Mutations in a nanobody directed at a Coemansia BolA-like protein

A helical leucine, with residues from all three of the nanobody's binding loops (CDR1, CDR2 and CDR3) gathered around it, marks this site on a BolA-like protein from an unclassified Coemansia. All structures and binding effects described here are predicted by computation, and none has been measured.

Target sequence: MSSLPDDIKLKAEAEFPGCQVFLDDISGGCGAMYRVTLVWDGFEGMNRLKKHQRVNAAFKAEIAKMHAFEQKTFTKAQYEEELAKTATNPEETQ

Starting nanobody (VHH, 126 residues): QVQLQESGGGLVQAGGSLRLSCAASERLSDFQSMGWFRQGPGKEREFAAAIIIGVGTTYYADSVKGRFTISRDNDKNTVYLQMNSLKPDDTAVYYCAAIAGPNLRFRLEPSEFDYWGQGTQVTVSS

Structure prediction before any mutation:
Amino acid sequence: MSSLPDDIKLKAEAEFPGCQVFLDDISGGCGAMYRVTLVWDGFEGMNRLKKHQRVNAAFKAEIAKMHAFEQKTFTKAQYEEELAKTATNPEETQ
Amino acid sequence: QVQLQESGGGLVQAGGSLRLSCAASERLSDFQSMGWFRQGPGKEREFAAAIIIGVGTTYYADSVKGRFTISRDNDKNTVYLQMNSLKPDDTAVYYCAAIAGPNLRFRLEPSEFDYWGQGTQVTVSS
């Protein structure tokens, strides 16, 4: 029986070719609750709703097994910009 | 279990060069970021260089900028630190470190890094 994290990673590679995918267990041990973070230039030109719909469609079967699902989606440029904010601002250590 | 293993340290004269390697037990794309820290005699561990794996952007401490270059080879699951124009003050144990991510925070401080190698000694003689 494959694990839910393994299934998500396989589906991400198939549905978002060339993406970088991260998976966080956000359940605190209570159940299957995950956050998926995707870095993929195929999101270029999509607004937040279109990205949300695209990701939900890709992981439909996996989401059905979860108690909660969160997503964060980035192009490579957006991902770099987000990380760079903290690399140059040590006051956000809290 | 993620493992990071450094190699390439040694004794070198001032002005010389060394290349450090850090082999990861996982694909580099499993990490948000990787970097090098160093700890000199009687000093605290300090940031030297880092790279955001997914995009390739690099960061350097002011003390090494222009002399050190971090790079990666995704096919070999390895990150490198090319150290040129070495000075006695560069003498330290050099540690490879990785952020598993994604906390969407990329602070250049030891407490933000999830995995650490055992370190490799670099000694620069005058």
């Amino acid at each position: 029986m494959s694990s839910l994290p393994d299934d998500i990673k396989l589906k991400a590679e198939a549905e978002f070719p060339g993406c970088q995918v991260f998976l966080d267990d956000i359940s605190g041990g209570c159940g299957a609750m995950y956050r998926v973070t995707l870095v993929w230039d195929g999101f270029e030109g999509m607004n937040r709703l279109k990205k949300h719909q695209r990701v939900n469609a890709a992981f439909k079967a996996e989401i059905a097994k979860m108690h909660a699902f969160e997503q964060k989606t980035f192009t490579k440029a957006q991902y770099e910009e987000e990380l760079a904010k903290t690399a140059t601002n040590p006051e956000e250590t809290q | 279990q993620v493992q990071l293993q450094e190699s390439g340290g040694g004794l070198v004269q001032a002005g010389g060069s060394l290349r450090l390697s850090c082999a990861a037990s996982e694909r580099l794309s499993d990490f948000q970021s990787m970097g090098w820290f160093r700890q000199g005699p009687g000093k605290e561990r300090e940031f030297a260089a880092a790279i955001i794996i997914g995009v390739g952007t690099t960061y350097y401490a002011d003390s090494v900028k222009g002399r050190f270059t971090i790079s990666r080879d995704n096919d070999k699951n390895t990150v490198y630190l090319q150290m040129n124009s070495l000075k006695p003050d560069d003498t330290a144990v050099y540690y490879c470190a990785a952020i598993a991510g994604p906390n969407l925070r990329f602070r250049l401080e030891p407490s933000e890094f999830d995995y650490w190698g055992q370190g490799t000694q670099v000694t620069v003689s005058s």

Residues are numbered sequentially along each chain, without an antibody numbering scheme. The leucine, target Leu83, meets binder Gln32, Ile52 and Phe106. CDR2 lies along its helix, reaching target Lys76, Glu80 and Ala87, while CDR3 spans that helix and the strand residues Phe22, Thr37, Lys72 and Phe74. In CDR1, Arg27 forms a salt bridge with target Glu13, and the backbones of Ser29 and Phe31 hydrogen-bond to target Gln20. All mutations are in the binder. Each variant is built from and compared with the current lead, initially the starting nanobody.

(1) Ile52 to Thr, Phe106 to Arg and Arg107 to Asp together give a far poorer predicted binder. In the current lead, Ile52 and Phe106 both cover target Leu83, Phe106 also rests on target Ala87, and Arg107 only grazes the target. The variant cannot be placed reliably, so its contacts are unknown. Polar groups plausibly suit this nonpolar patch badly, but no single mutation can be blamed.

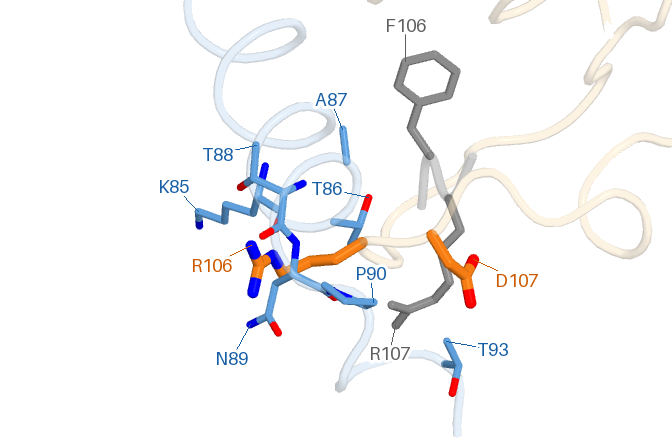
Phe106 to Arg and Arg107 to Asp are overlaid on the earlier design's pose near target Thr86, Ala87 and Asn89, with old side chains gray, new ones orange and target residues blue. Throughout, dashed lines are the polar contacts of just the one model drawn; a bond that most other predictions lack is treated as absent in the text.

(2) With Ile52 to Leu in CDR2, predicted affinity decreases. Both side chains lie against target Leu83, so the contacts do not explain the loss. As the two are alike in size and hydrophobicity, the position may prefer the shape of isoleucine, which branches closer to the backbone. Ile52 stays.

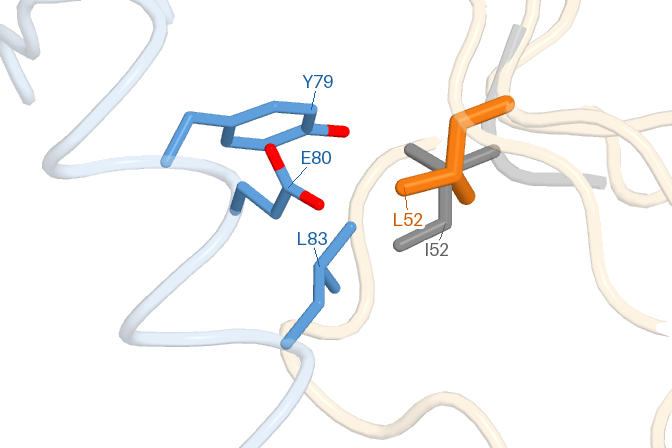
Ile52 to Leu is shown with target Tyr79, Glu80 and Leu83.

(3) Phe106 to Tyr in CDR3 is predicted to boost binding, and the variant becomes the current lead. The ring still sits on target Leu83 and Ala87, and the backbone keeps its hydrogen bonds to target Thr86 and Ala87. Elsewhere, binder Gln32 gains a hydrogen bond to target Tyr79, while binder Arg105 eases away from target Thr86. The added hydroxyl has no evident partner, so the benefit may be indirect.

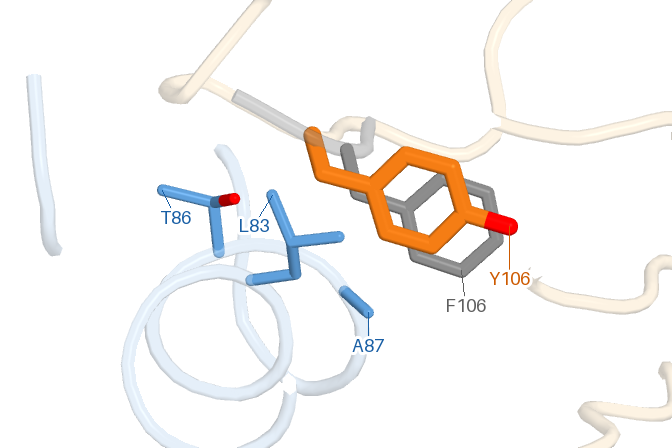
Phe106 to Tyr is shown with target Leu83, Thr86 and Ala87.

(4) Gly54 to Arg in CDR2 makes the nanobody much less likely to bind, by the model. The glycine just brushes target Gln20 and Lys76, and with arginine no dependable complex emerges. A long, positively charged side chain may be hard to accommodate near that lysine. The mutation is dropped.

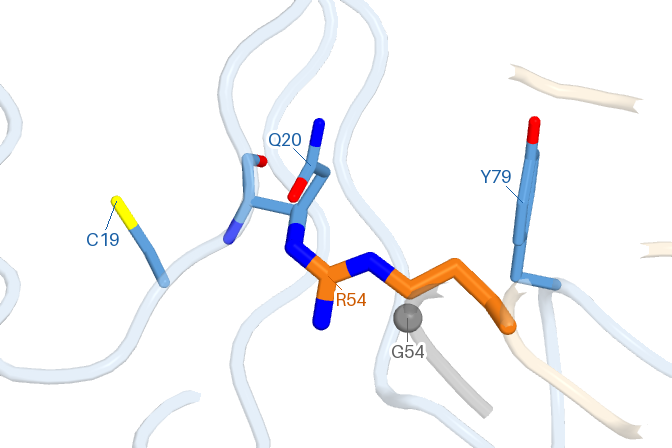
Gly54 to Arg appears beside target Cys19, Gln20 and Tyr79.

(5) Pro102 to Leu in CDR3 is predicted to diminish binding sharply and is not kept. The proline lies against target Phe22 and Thr37, whereas the variant has no well-defined bound position. Proline's compact ring probably both fits the strand surface and restrains the loop, which the larger, more flexible leucine would do less well.

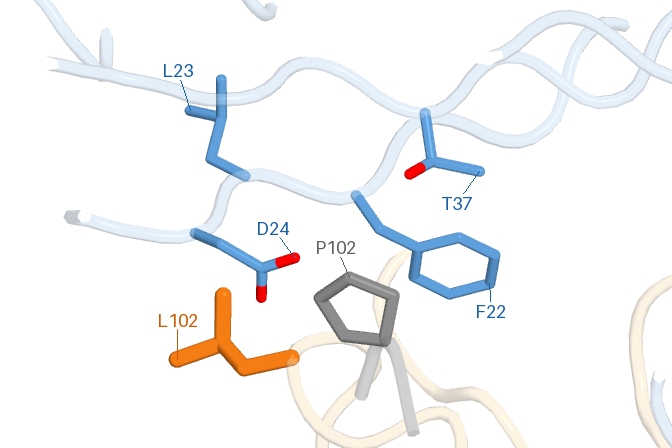
Pro102 to Leu appears beside target Phe22, Asp24 and Thr37.

(6) Ile52 to Phe yields a much poorer predicted binder, leaving the current lead in place. Isoleucine contacts target Leu83, but the variant's placement is too uncertain to assign contacts. Taken with variant 2, this suggests a closely fitted space where hydrophobicity alone is insufficient and an aromatic ring is too bulky.

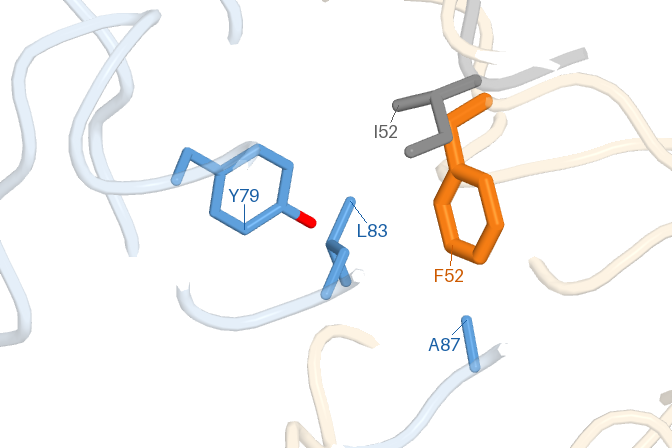
Ile52 to Phe is drawn with target Tyr79, Leu83 and Ala87.

(7) On changing Leu108 to Pro in CDR3, predicted affinity decreases steeply. In the current lead the leucine leans on target Ala87, and no convincing bound arrangement is found for the variant. Proline shortens the side chain and constrains the backbone, so it may both remove this contact and distort the loop carrying binder Tyr106. Leu108 is retained.

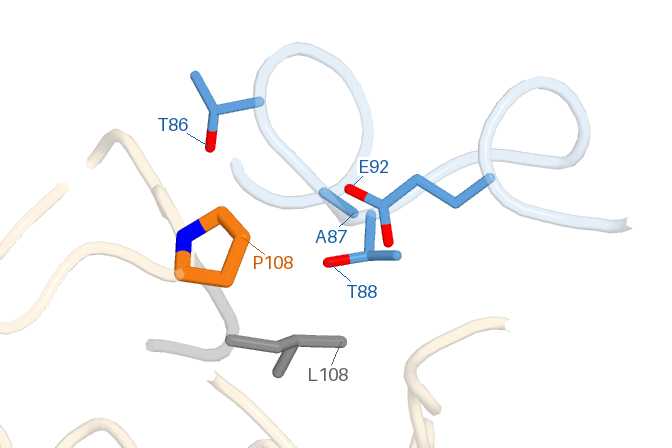
Leu108 to Pro is drawn with target Thr86, Ala87 and Thr88.

(8) The CDR1 variant Phe31 to Lys is far less likely to bind, by the model, and is set aside. Phe31 hydrogen-bonds to target Gln20 through its backbone, and the variant cannot be positioned with confidence. Lysine could make the same bond, so that contact does not explain the result. The ring may instead support the shape of CDR1.

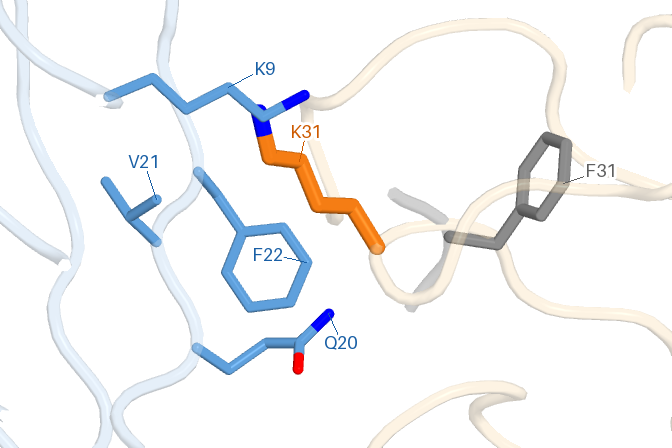
Phe31 to Lys is shown with target Lys9, Gln20 and Phe22.

(9) Gly54 to Ser is predicted to diminish binding. Serine turns glycine's marginal contact with target Gln20 into close packing and a hydrogen bond. Binder Tyr59 also reaches target Thr88, but binder Pro102 loses target Thr37. The new bond may not repay the cost of removing water from the polar groups, and the current lead stands.

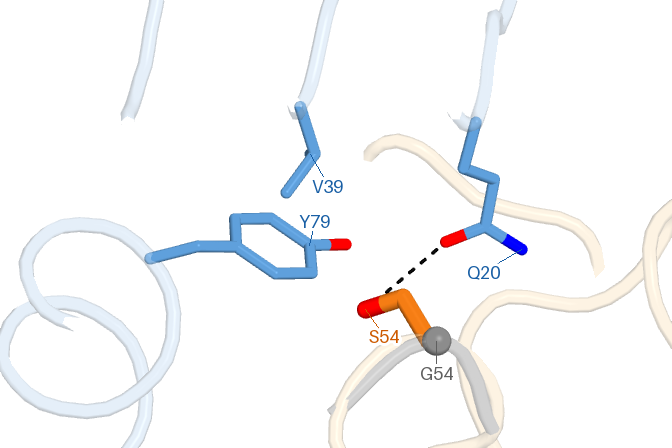
Gly54 to Ser is shown with target Gln20, Val39 and Tyr79.

(10) Arg105 to Lys in CDR3 leaves predicted affinity essentially unchanged. Either residue only skims target Thr86, as fits a peripheral position that tolerates one positive side chain in place of another. The current lead keeps Arg105.

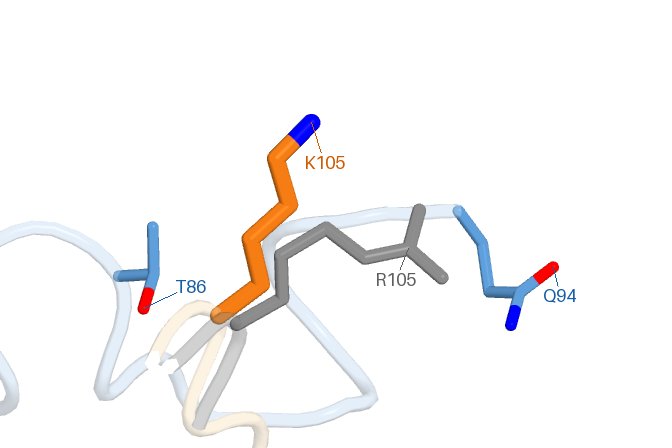
Arg105 to Lys appears beside target Thr86 and Gln94.

(11) Combining Thr57 to Ala, Leu104 to Pro and Tyr106 to Trp produces a far poorer predicted binder, and none is kept. Ala57 still touches target Glu80. Pro104 gives up leucine's packing against target Phe74, Tyr79 and Glu82, making a backbone hydrogen bond to target Thr86 instead. Trp106 stays on target Leu83 and Ala87 and gains a hydrogen bond to the former's backbone, but loses the main-chain bond with the latter. Binder Gln32 loses its bond to target Tyr79, while binder Leu108 picks up target Thr88 and Asn89. Uncovering the target's aromatic residues is a plausible cause, though the mutations are not separated.

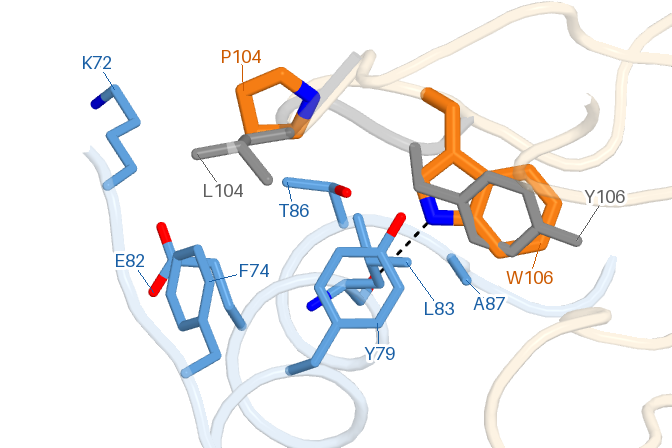
Tyr106 to Trp and Leu104 to Pro are drawn with target Phe74, Tyr79, Glu82, Leu83, Thr86 and Ala87.

(12) With Gly54 to Phe, predicted affinity increases, making this variant the current lead. Where glycine hardly reaches the target, the ring nestles against target Cys19, Gln20, Val39 and Lys76. This packing apparently outweighs the loss of binder Arg27's salt bridge and the hydrogen bonds from binder Phe31 and Gln32. Given the arginine and serine results, the position seems to reward a broad nonpolar surface over length or polarity.

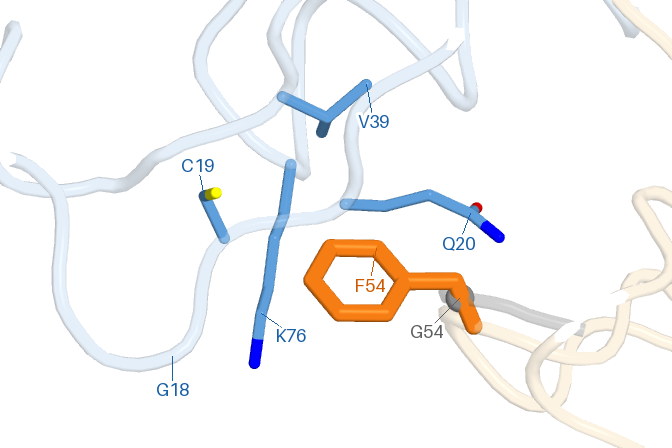
Gly54 to Phe is drawn with target Cys19, Gln20, Val39 and Lys76.

(13) Phe31 to Asn, Thr57 to Ser and Tyr106 to Phe are jointly predicted to diminish binding greatly and are discarded. In the current lead, Phe31 grazes target Gln20, Thr57 touches and hydrogen-bonds to target Glu80, and Tyr106 covers target Leu83 and Ala87. The variant yields no trustworthy complex. Variant 8 makes loss of the Phe31 ring a suspect, but the other mutations may contribute.

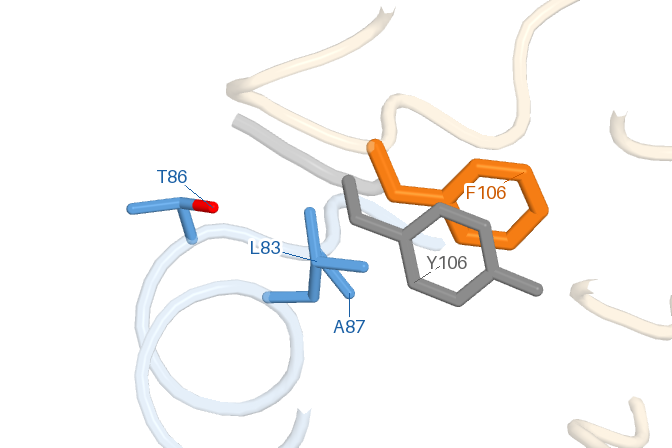
Tyr106 to Phe is shown with target Leu83, Thr86 and Ala87.

(14) A variant carrying Phe54 to Thr, Gly101 to Tyr and Leu108 to Trp is much less likely to bind, by the model, and is not adopted. Its bound position is unresolved. Threonine probably cannot cover the patch around target Val39 as phenylalanine does. Large rings might also crowd the places where Gly101 skirts target Phe22 and Leu108 meets target Ala87, but these effects cannot be disentangled.

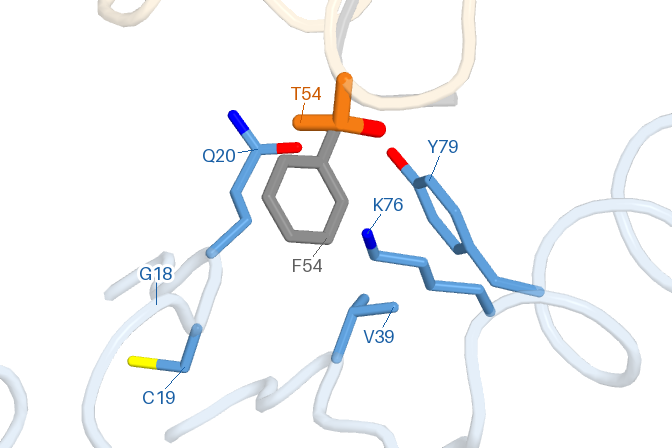
Phe54 to Thr is overlaid on the earlier design's pose near target Cys19, Gln20, Val39 and Lys76.

(15) With Ala100 to Arg, Tyr106 to Phe and Leu108 to Pro, all in CDR3, predicted affinity decreases greatly, so the current lead stands. Arg100, like alanine, scarcely meets target Phe22, and Phe106 preserves tyrosine's contacts. Pro108 loses the hold on target Ala87, although binder Arg105 settles against target Thr86. The proline is the likeliest cause, since it is strongly unfavorable alone in variant 7.

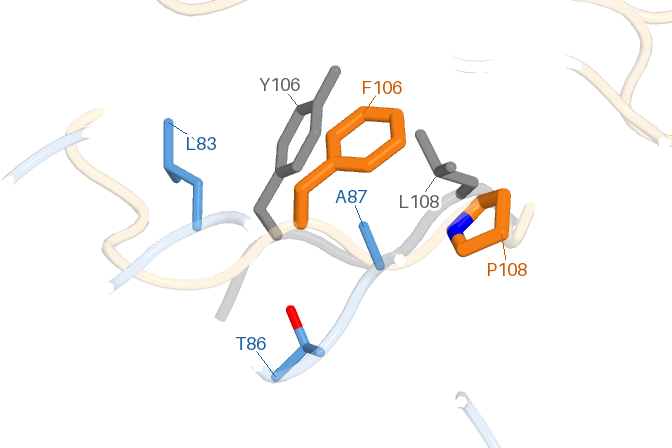
Tyr106 to Phe and Leu108 to Pro appear beside target Leu83, Thr86 and Ala87.

(16) Leu28 to Thr, Ala100 to Arg and Tyr106 to Phe together give a better predicted binder, which becomes the current lead. Position 28 in CDR1 has no stable target contact before or after, position 100 still only brushes target Phe22, and Phe106 repeats tyrosine's contacts. Elsewhere, binder Arg27 regains its salt bridge to target Glu13, binder Phe31 regains its backbone bond to target Gln20, and binder Ile52 reaches target Tyr79. Thr28 may reposition CDR1, but no mutation can be credited individually. The contrast with variant 15 further implicates Pro108 there.

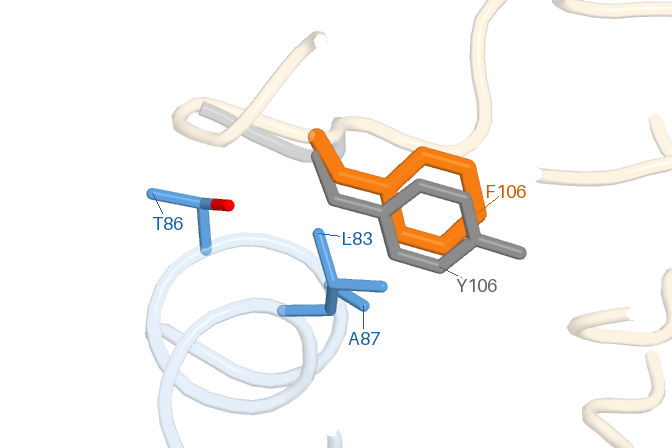
Tyr106 to Phe is drawn with target Leu83, Thr86 and Ala87.

(17) Pro102 to Leu, made in this background, gives a far poorer predicted binder and is not kept. Proline now lies against target Phe22 and Asp24, whereas leucine retains only Asp24. Binder Phe31 loses its bond to target Gln20, and binder Ile52 and Leu108 lose target Tyr79 and Ala87, respectively. Binder Phe47 and Leu108 instead meet target Pro90, suggesting a shift across the interface. The result agrees with variant 5.

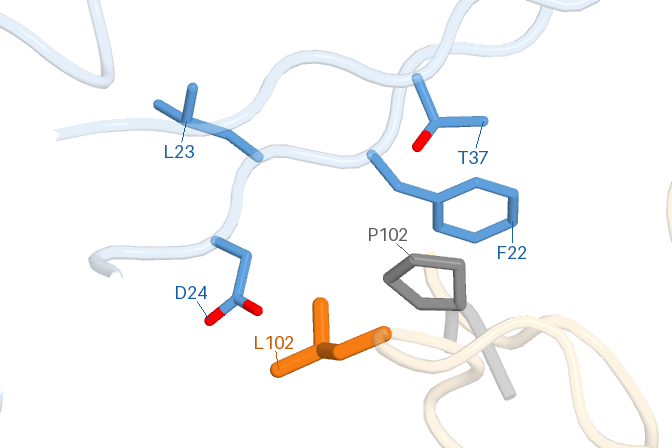
Pro102 to Leu is shown with target Phe22, Asp24 and Thr37.

The best design overall is variant 16, a far better predicted binder than the starting nanobody, with a confidently modelled interface. It carries Leu28 to Thr, Gly54 to Phe and Ala100 to Arg, position 106 having returned to phenylalanine.

Final sequence: QVQLQESGGGLVQAGGSLRLSCAASERTSDFQSMGWFRQGPGKEREFAAAIIIFVGTTYYADSVKGRFTISRDNDKNTVYLQMNSLKPDDTAVYYCAAIRGPNLRFRLEPSEFDYWGQGTQVTVSS

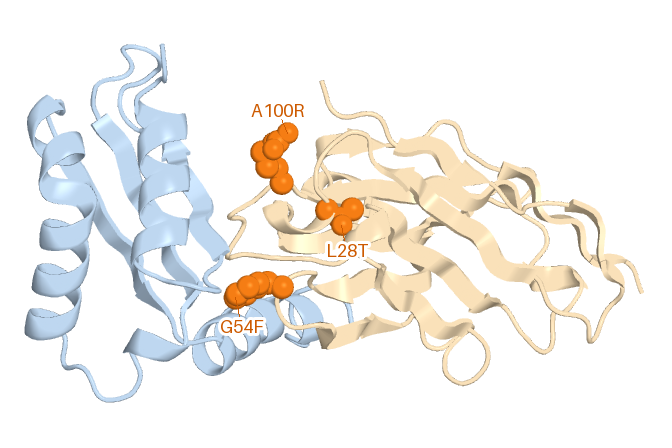
The whole final complex is shown with the target pale blue, the binder pale orange and side chains that differ from the start as orange spheres.

The predictions favor a binder that covers the target's helix and neighboring strands with well-fitted nonpolar side chains. On the helix, they favor isoleucine at binder position 52 against target Tyr79 and Leu83, and phenylalanine or tyrosine at 106 over target Leu83 and Ala87, with tyrosine ahead in the only isolated comparison. Binder Leu108 adds packing on target Ala87, and binder Leu104 covers target Phe74 and Tyr79, though the latter leucine is never mutated alone. Toward the strands, they favor phenylalanine at binder position 54 beside target Val39, and proline at 102 against target Phe22.

Polar contacts complete the modelled interface, joining binder Arg27 to target Glu13, the CDR1 backbone to target Gln20, binder Thr57 to target Glu80, and the backbone of binder residue 106 to target Thr86 and Ala87. Within the binder, the predictions accept arginine or lysine at 105 and favor keeping Phe31. They weigh against leucine or phenylalanine at 52, arginine or serine at 54, leucine at 102 and proline at 108.